# Side-chain choices in a minibinder against a SnoaL-like protein

The target is a SnoaL-like domain-containing protein from Actinomycetota.

Target sequence: MTQDHLAATGEELARRYVDTFNARDMDAWVALFAEDGVIYDPFFPEPSKGRGAIENVQKSVLRAFPDMQWRQLRPAIAVGDRVAVELGVSGVNAGPLEMPGGELPATAQAISFESGTFWRLAPDGLIIEERSYFDATGVAARLGMVP

Starting minibinder: GFREALRRIIRPLRELLEDDEKFRRQIKYVAIFAYAILILLKKDPGLPEEEKEVVDRAIDLHTEFWDAYENSDDEEAIREAARRLVEFLEEALR

Folding the sequences together gives this model.
């Protein structure tokens, strides 16, 4: 696969990733992942393994932040089977927060942060691994959840 | 209620204090949850004065824990700070 083809594939994936999430098309968004895909997200202590877990976590996030929006901030970077994208994330905590110790009531606080998100792709172009990096403690602080 | 809120803090903290690997992985998230519960209790206008004093002291202990967690490489000091918080809350329920 040429570098030009990989770059076009990576940019198309980034567009679909953002667009399907913002459209709330969860079936289409989950379908971007391989059946055994995994997500590592610093806001959760354990990875989400498989499409079922990935979908459940995303639904929990959208329940907590019904108006959440993602924006691609810069063109995606693609090298081999790896793609990196910079995303802006914003939303209001208008619904309950699902936490490891249980559910917390909505805080009504707005959040806005930027994430570095990294994908490893299967040969068919589906995401087999996603890793995101962002200031999760800063998000918790904005929600009033740290001292 | 007040007692159940404290149990929601105590149970996961006690579990982590008994498992060093789980403590390392999860203490941040459990501590965030605990603090959120304490703040909700502090804002409850119906809380009796005795219970307000418990909540205020628990917040002080949590703040000491969080300071240790954020600023120290001494894992035992971090565990000891978490232990002080959970023991205080357990005593308050007796």
């Amino acid at each position: 696969m040429t570098q030009d083809h990989l770059a076009a594939t990576g940019e198309e994936l980034a567009r679909r990733y953002v667009d399907t999430f913002n459209a709330r098309d969860m079936d289409a968004w989950v379908a971007l992942f391989a059946e055994d895909g995994v997500i590592y997200d610093p806001f959760f202590p354990e990875p989400s393994k498989g499409r079922g877990a990935i979908e459940n976590v995303q639904k929990s996030v959208l329940r907590a932040f019904p108006d959440m929006q993602w924006r691609q901030l810069r063109p995606a970077i693609a090298v081999g089977d790896r793609v990196a994208v910079e995303l802006g994330v914003s939303g209001v905590n208008a619904g309950p927060l699902e936490m490891p110790g249980g559910e917390l009531p909505a805080t009504a606080q707005a959040i806005s942060f930027e994430s570095g998100t990294f994908w490893r792709l299967a040969p068919d172009g589906l995401i087999i691994e996603e890793r995101s990096y962002f200031d999760a403690t800063g998000v918790a602080a904005r929600l009033g959840m740290v001292p | 209620g007040f007692r159940e809120a404290l149990r929601r803090i105590i149970r996961p903290l006690r579990e982590l204090l008994e498992d060093d690997e789980k403590f390392r992985r999860q203490i941040k998230y459990v501590a965030i949850f605990a603090y959120a519960i304490l703040i909700l209790l502090k804002k409850d206008p119906g809380l009796p004065e005795e219970e307000k004093e418990v909540v205020d002291r628990a917040i002080d202990l949590h703040t000491e824990f969080w300071d240790a967690y954020e600023n120290s490489d001494d894992e035992e000091a971090i565990r000891e700070a978490a232990r002080r918080l959970v023991e205080f809350l357990e005593e308050a329920l007796r």

All structures and changes in binding described here come from computation, not experiment.

## Design 1: L40I

The mutation L40I, in the binder's second helix, is predicted to be helpful. Leucine and isoleucine both rest against Pro105 in a target loop. With size and partner unchanged, the gain may come from the way the β-branched side chain fits the proline ring. This design becomes the template, the basis for further mutation and comparison.

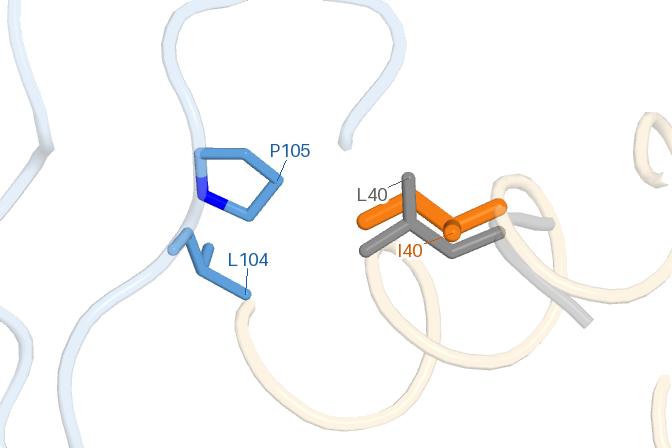
L40I beside target Leu104 and Pro105, with the old side chain in gray, the new one in orange and target residues in blue. Throughout, dashed lines are the polar contacts of just the one model drawn; the description keeps to bonds found in a majority of the models.

## Design 2: I32M

With I32M, also in helix 2, the modelled interface improves greatly. Binder Ile32 contacts target Ala140, Met145 and Val146; methionine keeps these partners and adds target Phe43 and Met99. Its longer, flexible chain probably fills hydrophobic space that isoleucine cannot reach. Met32 joins the template.

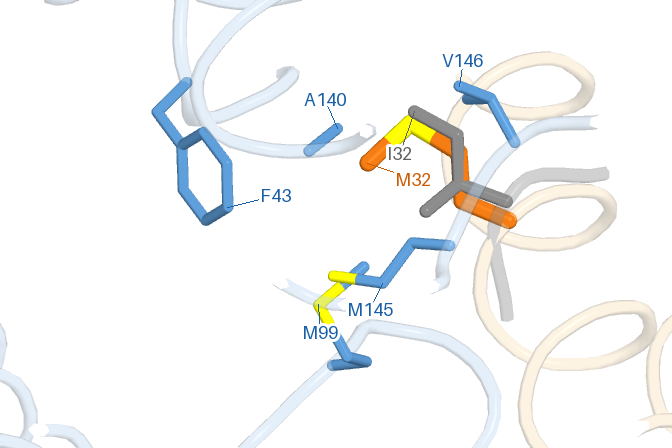
I32M among target Phe43, Met99, Ala140, Met145 and Val146.

## Design 3: Y29T

Y29T, in helix 2, is predicted to destabilize the complex. Binder Tyr29 hydrogen-bonds to the backbone of target Pro42 and lies against target Phe43, Phe44, Pro45 and Pro100. Threonine retains only Pro45 and Pro100, and binder Met32 also loses target Met99. The short side chain seems unable to cover this aromatic-rich loop, and the template keeps tyrosine.

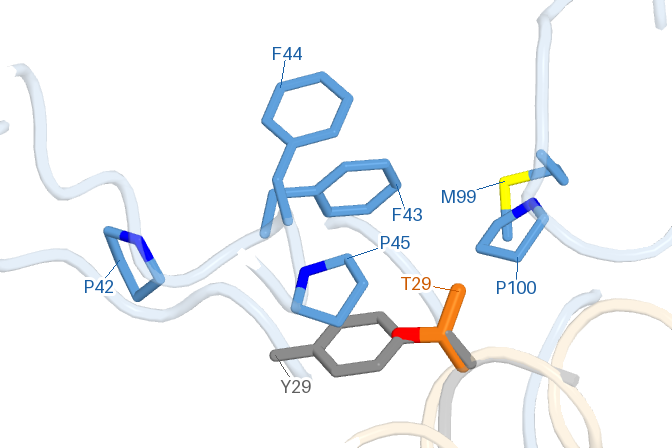
Y29T with target Pro42 through Pro45, Met99 and Pro100.

## Design 4: V30E

The design carrying V30E in helix 2 underperforms badly in silico. Binder Val30 only grazes target Pro100, and the mutant cannot be placed on the target reliably, so its contacts are unknown. One possibility is that a carboxylate beside this nonpolar loop would shed water without finding a partner. Valine stays.

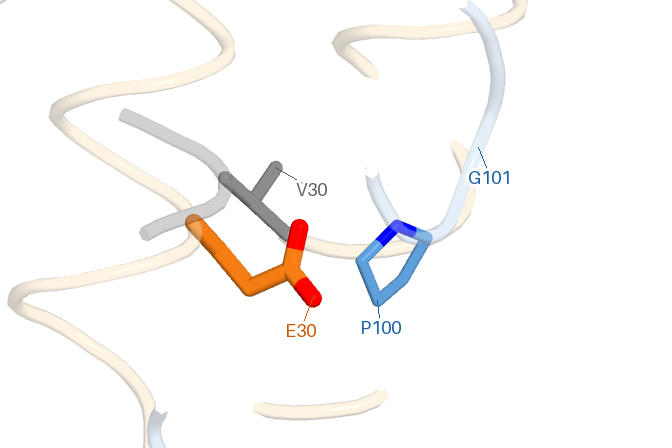
V30E near target Pro100 and Gly101.

## Design 5: R25Y

R25Y, in helix 2, is expected to give a weaker binder. Binder Arg25 forms a salt bridge with target Glu46, whereas tyrosine merely brushes that residue and the adjacent Pro45. A charge pair appears to be traded for very little packing, and the mutation is dropped.

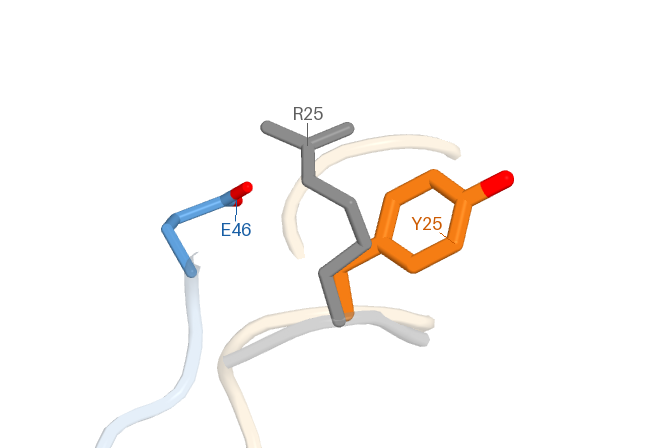
R25Y opposite target Glu46.

## Design 6: Y35F and I39N

Together, the helix 2 mutations Y35F and I39N are predicted to stabilize the complex. Binder Phe35 covers the same target residues as the tyrosine: Gly144, Met145, Val146 and Pro147. Binder Ile39 has no persistent partner, while Asn39 comes just within reach of target Gly144.

Removing a hydroxyl may suit this nonpolar stretch, or asparagine may be better suited to the edge of the interface. Neither mutation is tested alone, so the gain belongs to the pair, and both enter the template.

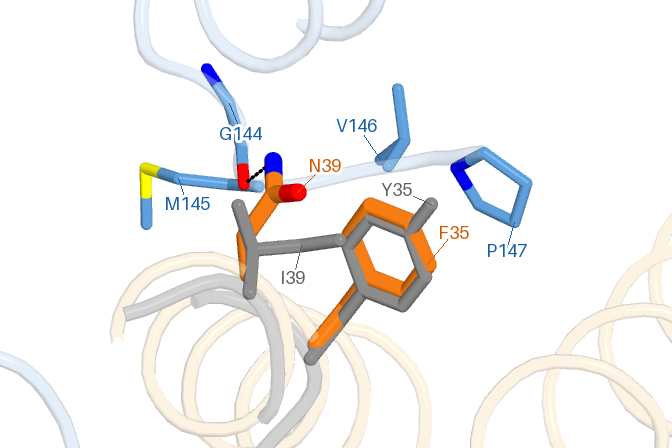
Y35F and I39N alongside target Gly144, Met145, Val146 and Pro147.

## Design 7: A5G

A5G, in helix 1, is predicted to be harmless but no improvement. Neither residue makes lasting contact with the target. Glycine generally favors a helix less than alanine does, but no cost is apparent here. The template retains alanine.

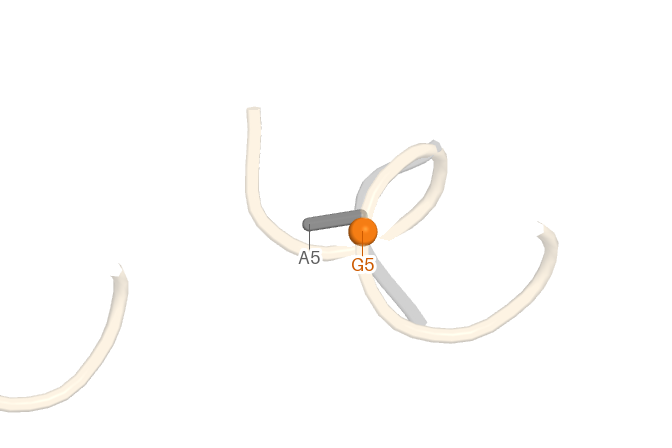
A5G, with no target residue close enough to be drawn.

## Design 8: K28Q and H62F

Combining K28Q in helix 2 with H62F in helix 3 is predicted to be harmful. Binder Lys28 hydrogen-bonds to target Thr137 in the starting design but only skims it in the template, as does glutamine. At binder position 62, either ring sits against target Pro147.

The visible loss is indirect: binder Met32 no longer meets target Phe43. This may explain the decline, although it cannot be assigned to either mutation. Both are discarded.

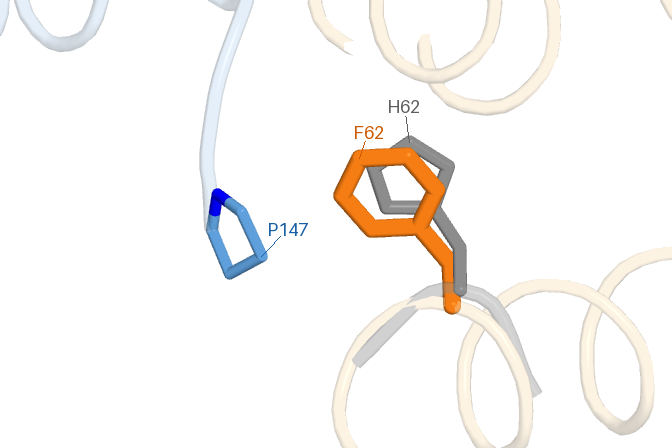
H62F next to target Pro147.

## Design 9: D56E

D56E, in helix 3, leaves predicted binding essentially unchanged. The side chain grows by a methylene group and keeps its negative charge, and neither form engages the target consistently. The template stays as it is.

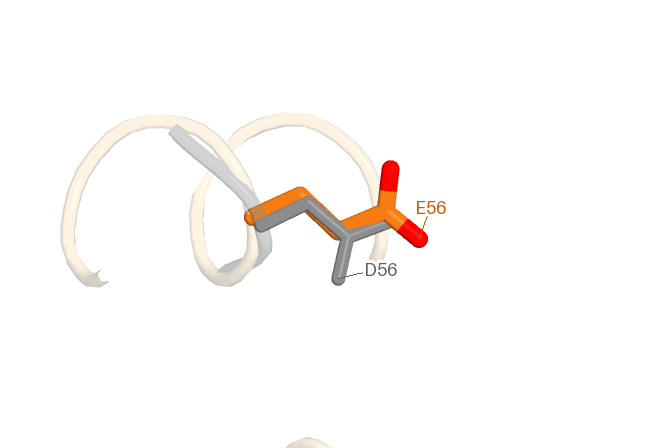
D56E, with no target residue near enough to appear.

## Design 10: A36M

With A36M, in helix 2, the modelled interface deteriorates sharply. Binder Ala36 nestles against target Leu104 and Met145, and methionine additionally reaches target Leu97. Elsewhere, however, binder Pro12, Met32 and Phe35 lose target Gly101, Met99 and Gly144, respectively. The larger side chain probably acts as a wedge, gaining a local contact while loosening its surroundings. Alanine is retained.

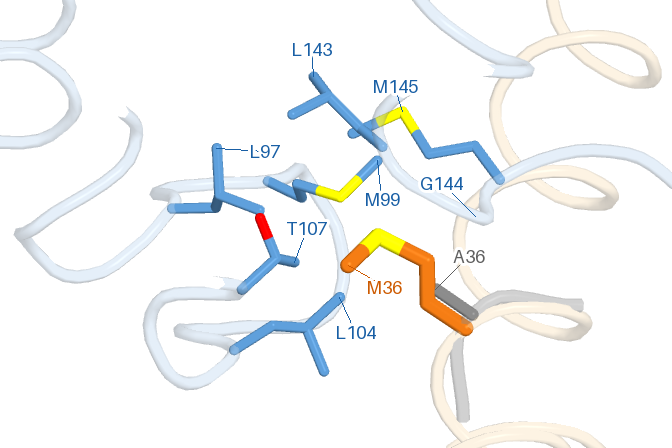
A36M amid target Leu97, Met99, Leu104, Gly144, Met145 and their neighbors.

## Design 11: Y29F

Y29F, in helix 2, performs about as well as the template in silico. Phenylalanine gives up the hydrogen bond to target Pro42 but preserves the packing with target Phe43, Phe44, Pro45 and Pro100. Set beside Y29T, this suggests that the aromatic ring supplies most of the benefit and the hydroxyl little. Tyr29 remains in the template.

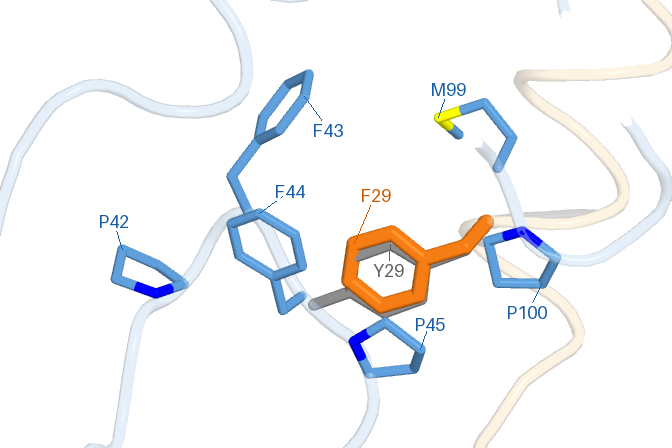
Y29F against target Pro42 through Pro45, Met99 and Pro100.

## Design 12: E18D and R94G

The pair E18D and R94G is predicted to be neutral. Binder position 18 lies in helix 1, and position 94 is the nonhelical end of the chain. Neither holds on to the target before or after mutation, which probably explains the tolerance. Neither change is carried forward.

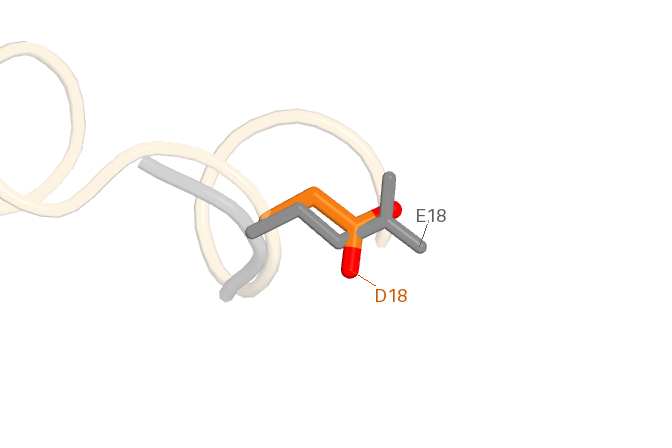
E18D, with no target residue within drawing range.

## Design 13: R8K

R8K, in helix 1, is expected to bind about as strongly as the template. Binder Arg8 hydrogen-bonds to the backbone of target Glu103, while lysine makes only glancing contact with target Gly101. The bond seems to add little, perhaps because water can replace it. The template keeps arginine.

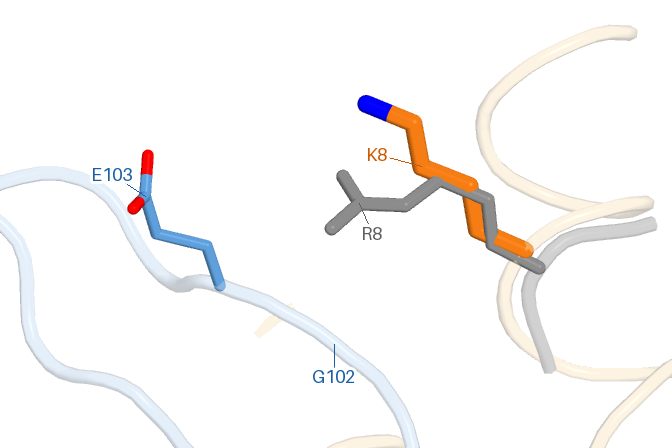
R8K near target Gly102 and Glu103.

## Design 14: A36Q

A36Q, in helix 2, is predicted to destabilize the complex severely. Glutamine keeps alanine's contacts with target Leu104 and Met145 and adds a hydrogen bond to the backbone of target Leu143. Yet binder Met32 loses target Phe43 and Ala140, and binder Phe35 loses target Gly144. Since polar glutamine and nonpolar methionine both disturb neighboring contacts, bulk is the likely problem. The mutation is rejected.

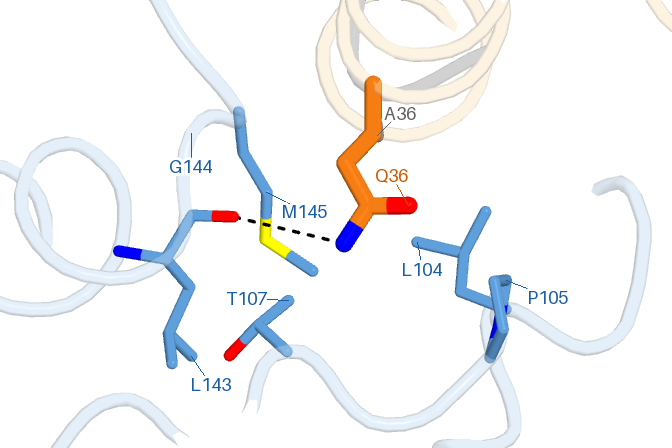
A36Q with target Leu104, Leu143, Gly144, Met145 and nearby residues.

## Design 15: P12L

The design with P12L in helix 1 is expected to be a much weaker binder. Binder Pro12 sits against target Gly101. With leucine, the binder shifts on the target, and the new side chain lightly touches target Arg74 and Glu86. Binder Arg8 loses its hydrogen bond to target Glu103, and binder Met32 and Phe33 both part from target Met99.

Proline often disrupts helices, but here its compact ring, or the local backbone shape it imposes, may help seat the binder. It stays in the template.

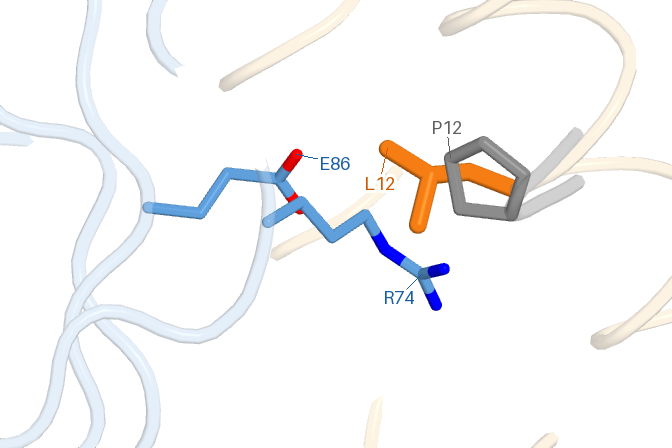
P12L near target Arg74 and Glu86, with the old binder superimposed on the new pose.

## Design 16: Q26W

Q26W, in helix 2, underperforms in silico. Binder Gln26 has only marginal contact with target Pro45 and Glu46; tryptophan presses against both and against target Pro100. Meanwhile, binder Pro12 loses target Gly101. The bulky indole may unsettle the fit along that loop by more than its own packing repays, and it is not adopted.

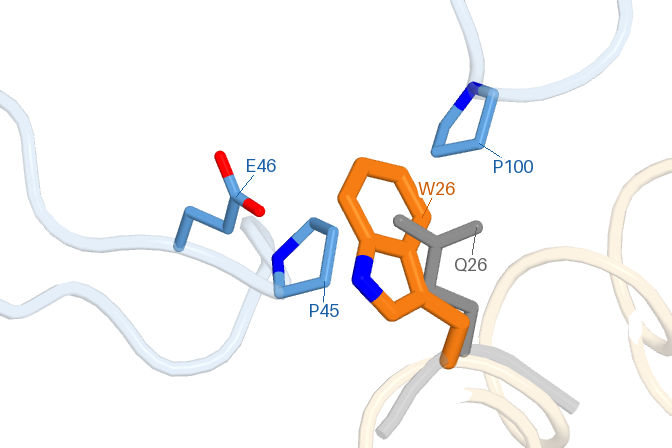
Q26W beside target Pro45, Glu46 and Pro100.

## The resulting binder

The best overall is Design 6, which carries I32M, Y35F, I39N and L40I. It is expected to be a much stronger binder than the starting design, and its interface is modelled with confidence.

Final sequence: GFREALRRIIRPLRELLEDDEKFRRQIKYVAMFAFAILNILKKDPGLPEEEKEVVDRAIDLHTEFWDAYENSDDEEAIREAARRLVEFLEEALR

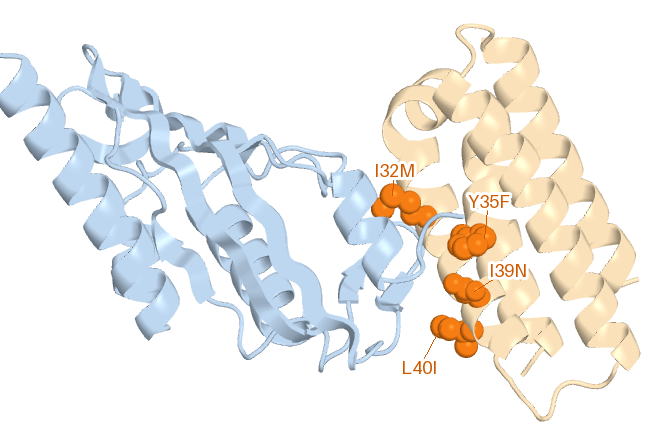
The whole final complex, with the target in pale blue, the binder in pale orange and the side chains that differ from the start as orange spheres.

## What this target wants from a binder

The predictions favor a largely hydrophobic face on helix 2, laid against the target's loops. At its center, binder position 32 benefits from methionine's reach toward target Phe43 and Met99, position 29 needs an aromatic ring, and position 36 should stay small. Binder Phe35, introduced together with Asn39, covers target Gly144 through Pro147, and isoleucine is preferred to leucine at binder position 40. Binder Phe33, Ile37 and Trp66 add nonpolar packing, though no design tests them.

Around this core, the models favor keeping binder Pro12 against target Gly101, binder Val30 against target Pro100, and binder Arg25 paired with target Glu46. The hydrogen bonds from binder Arg8 and Tyr29 each appear dispensable.

On the binder, the predictions argue against bulk at positions 26 and 36, glutamate at 30, leucine at 12, and K28Q combined with H62F. A new contact seems worth having only when the surrounding contacts survive it.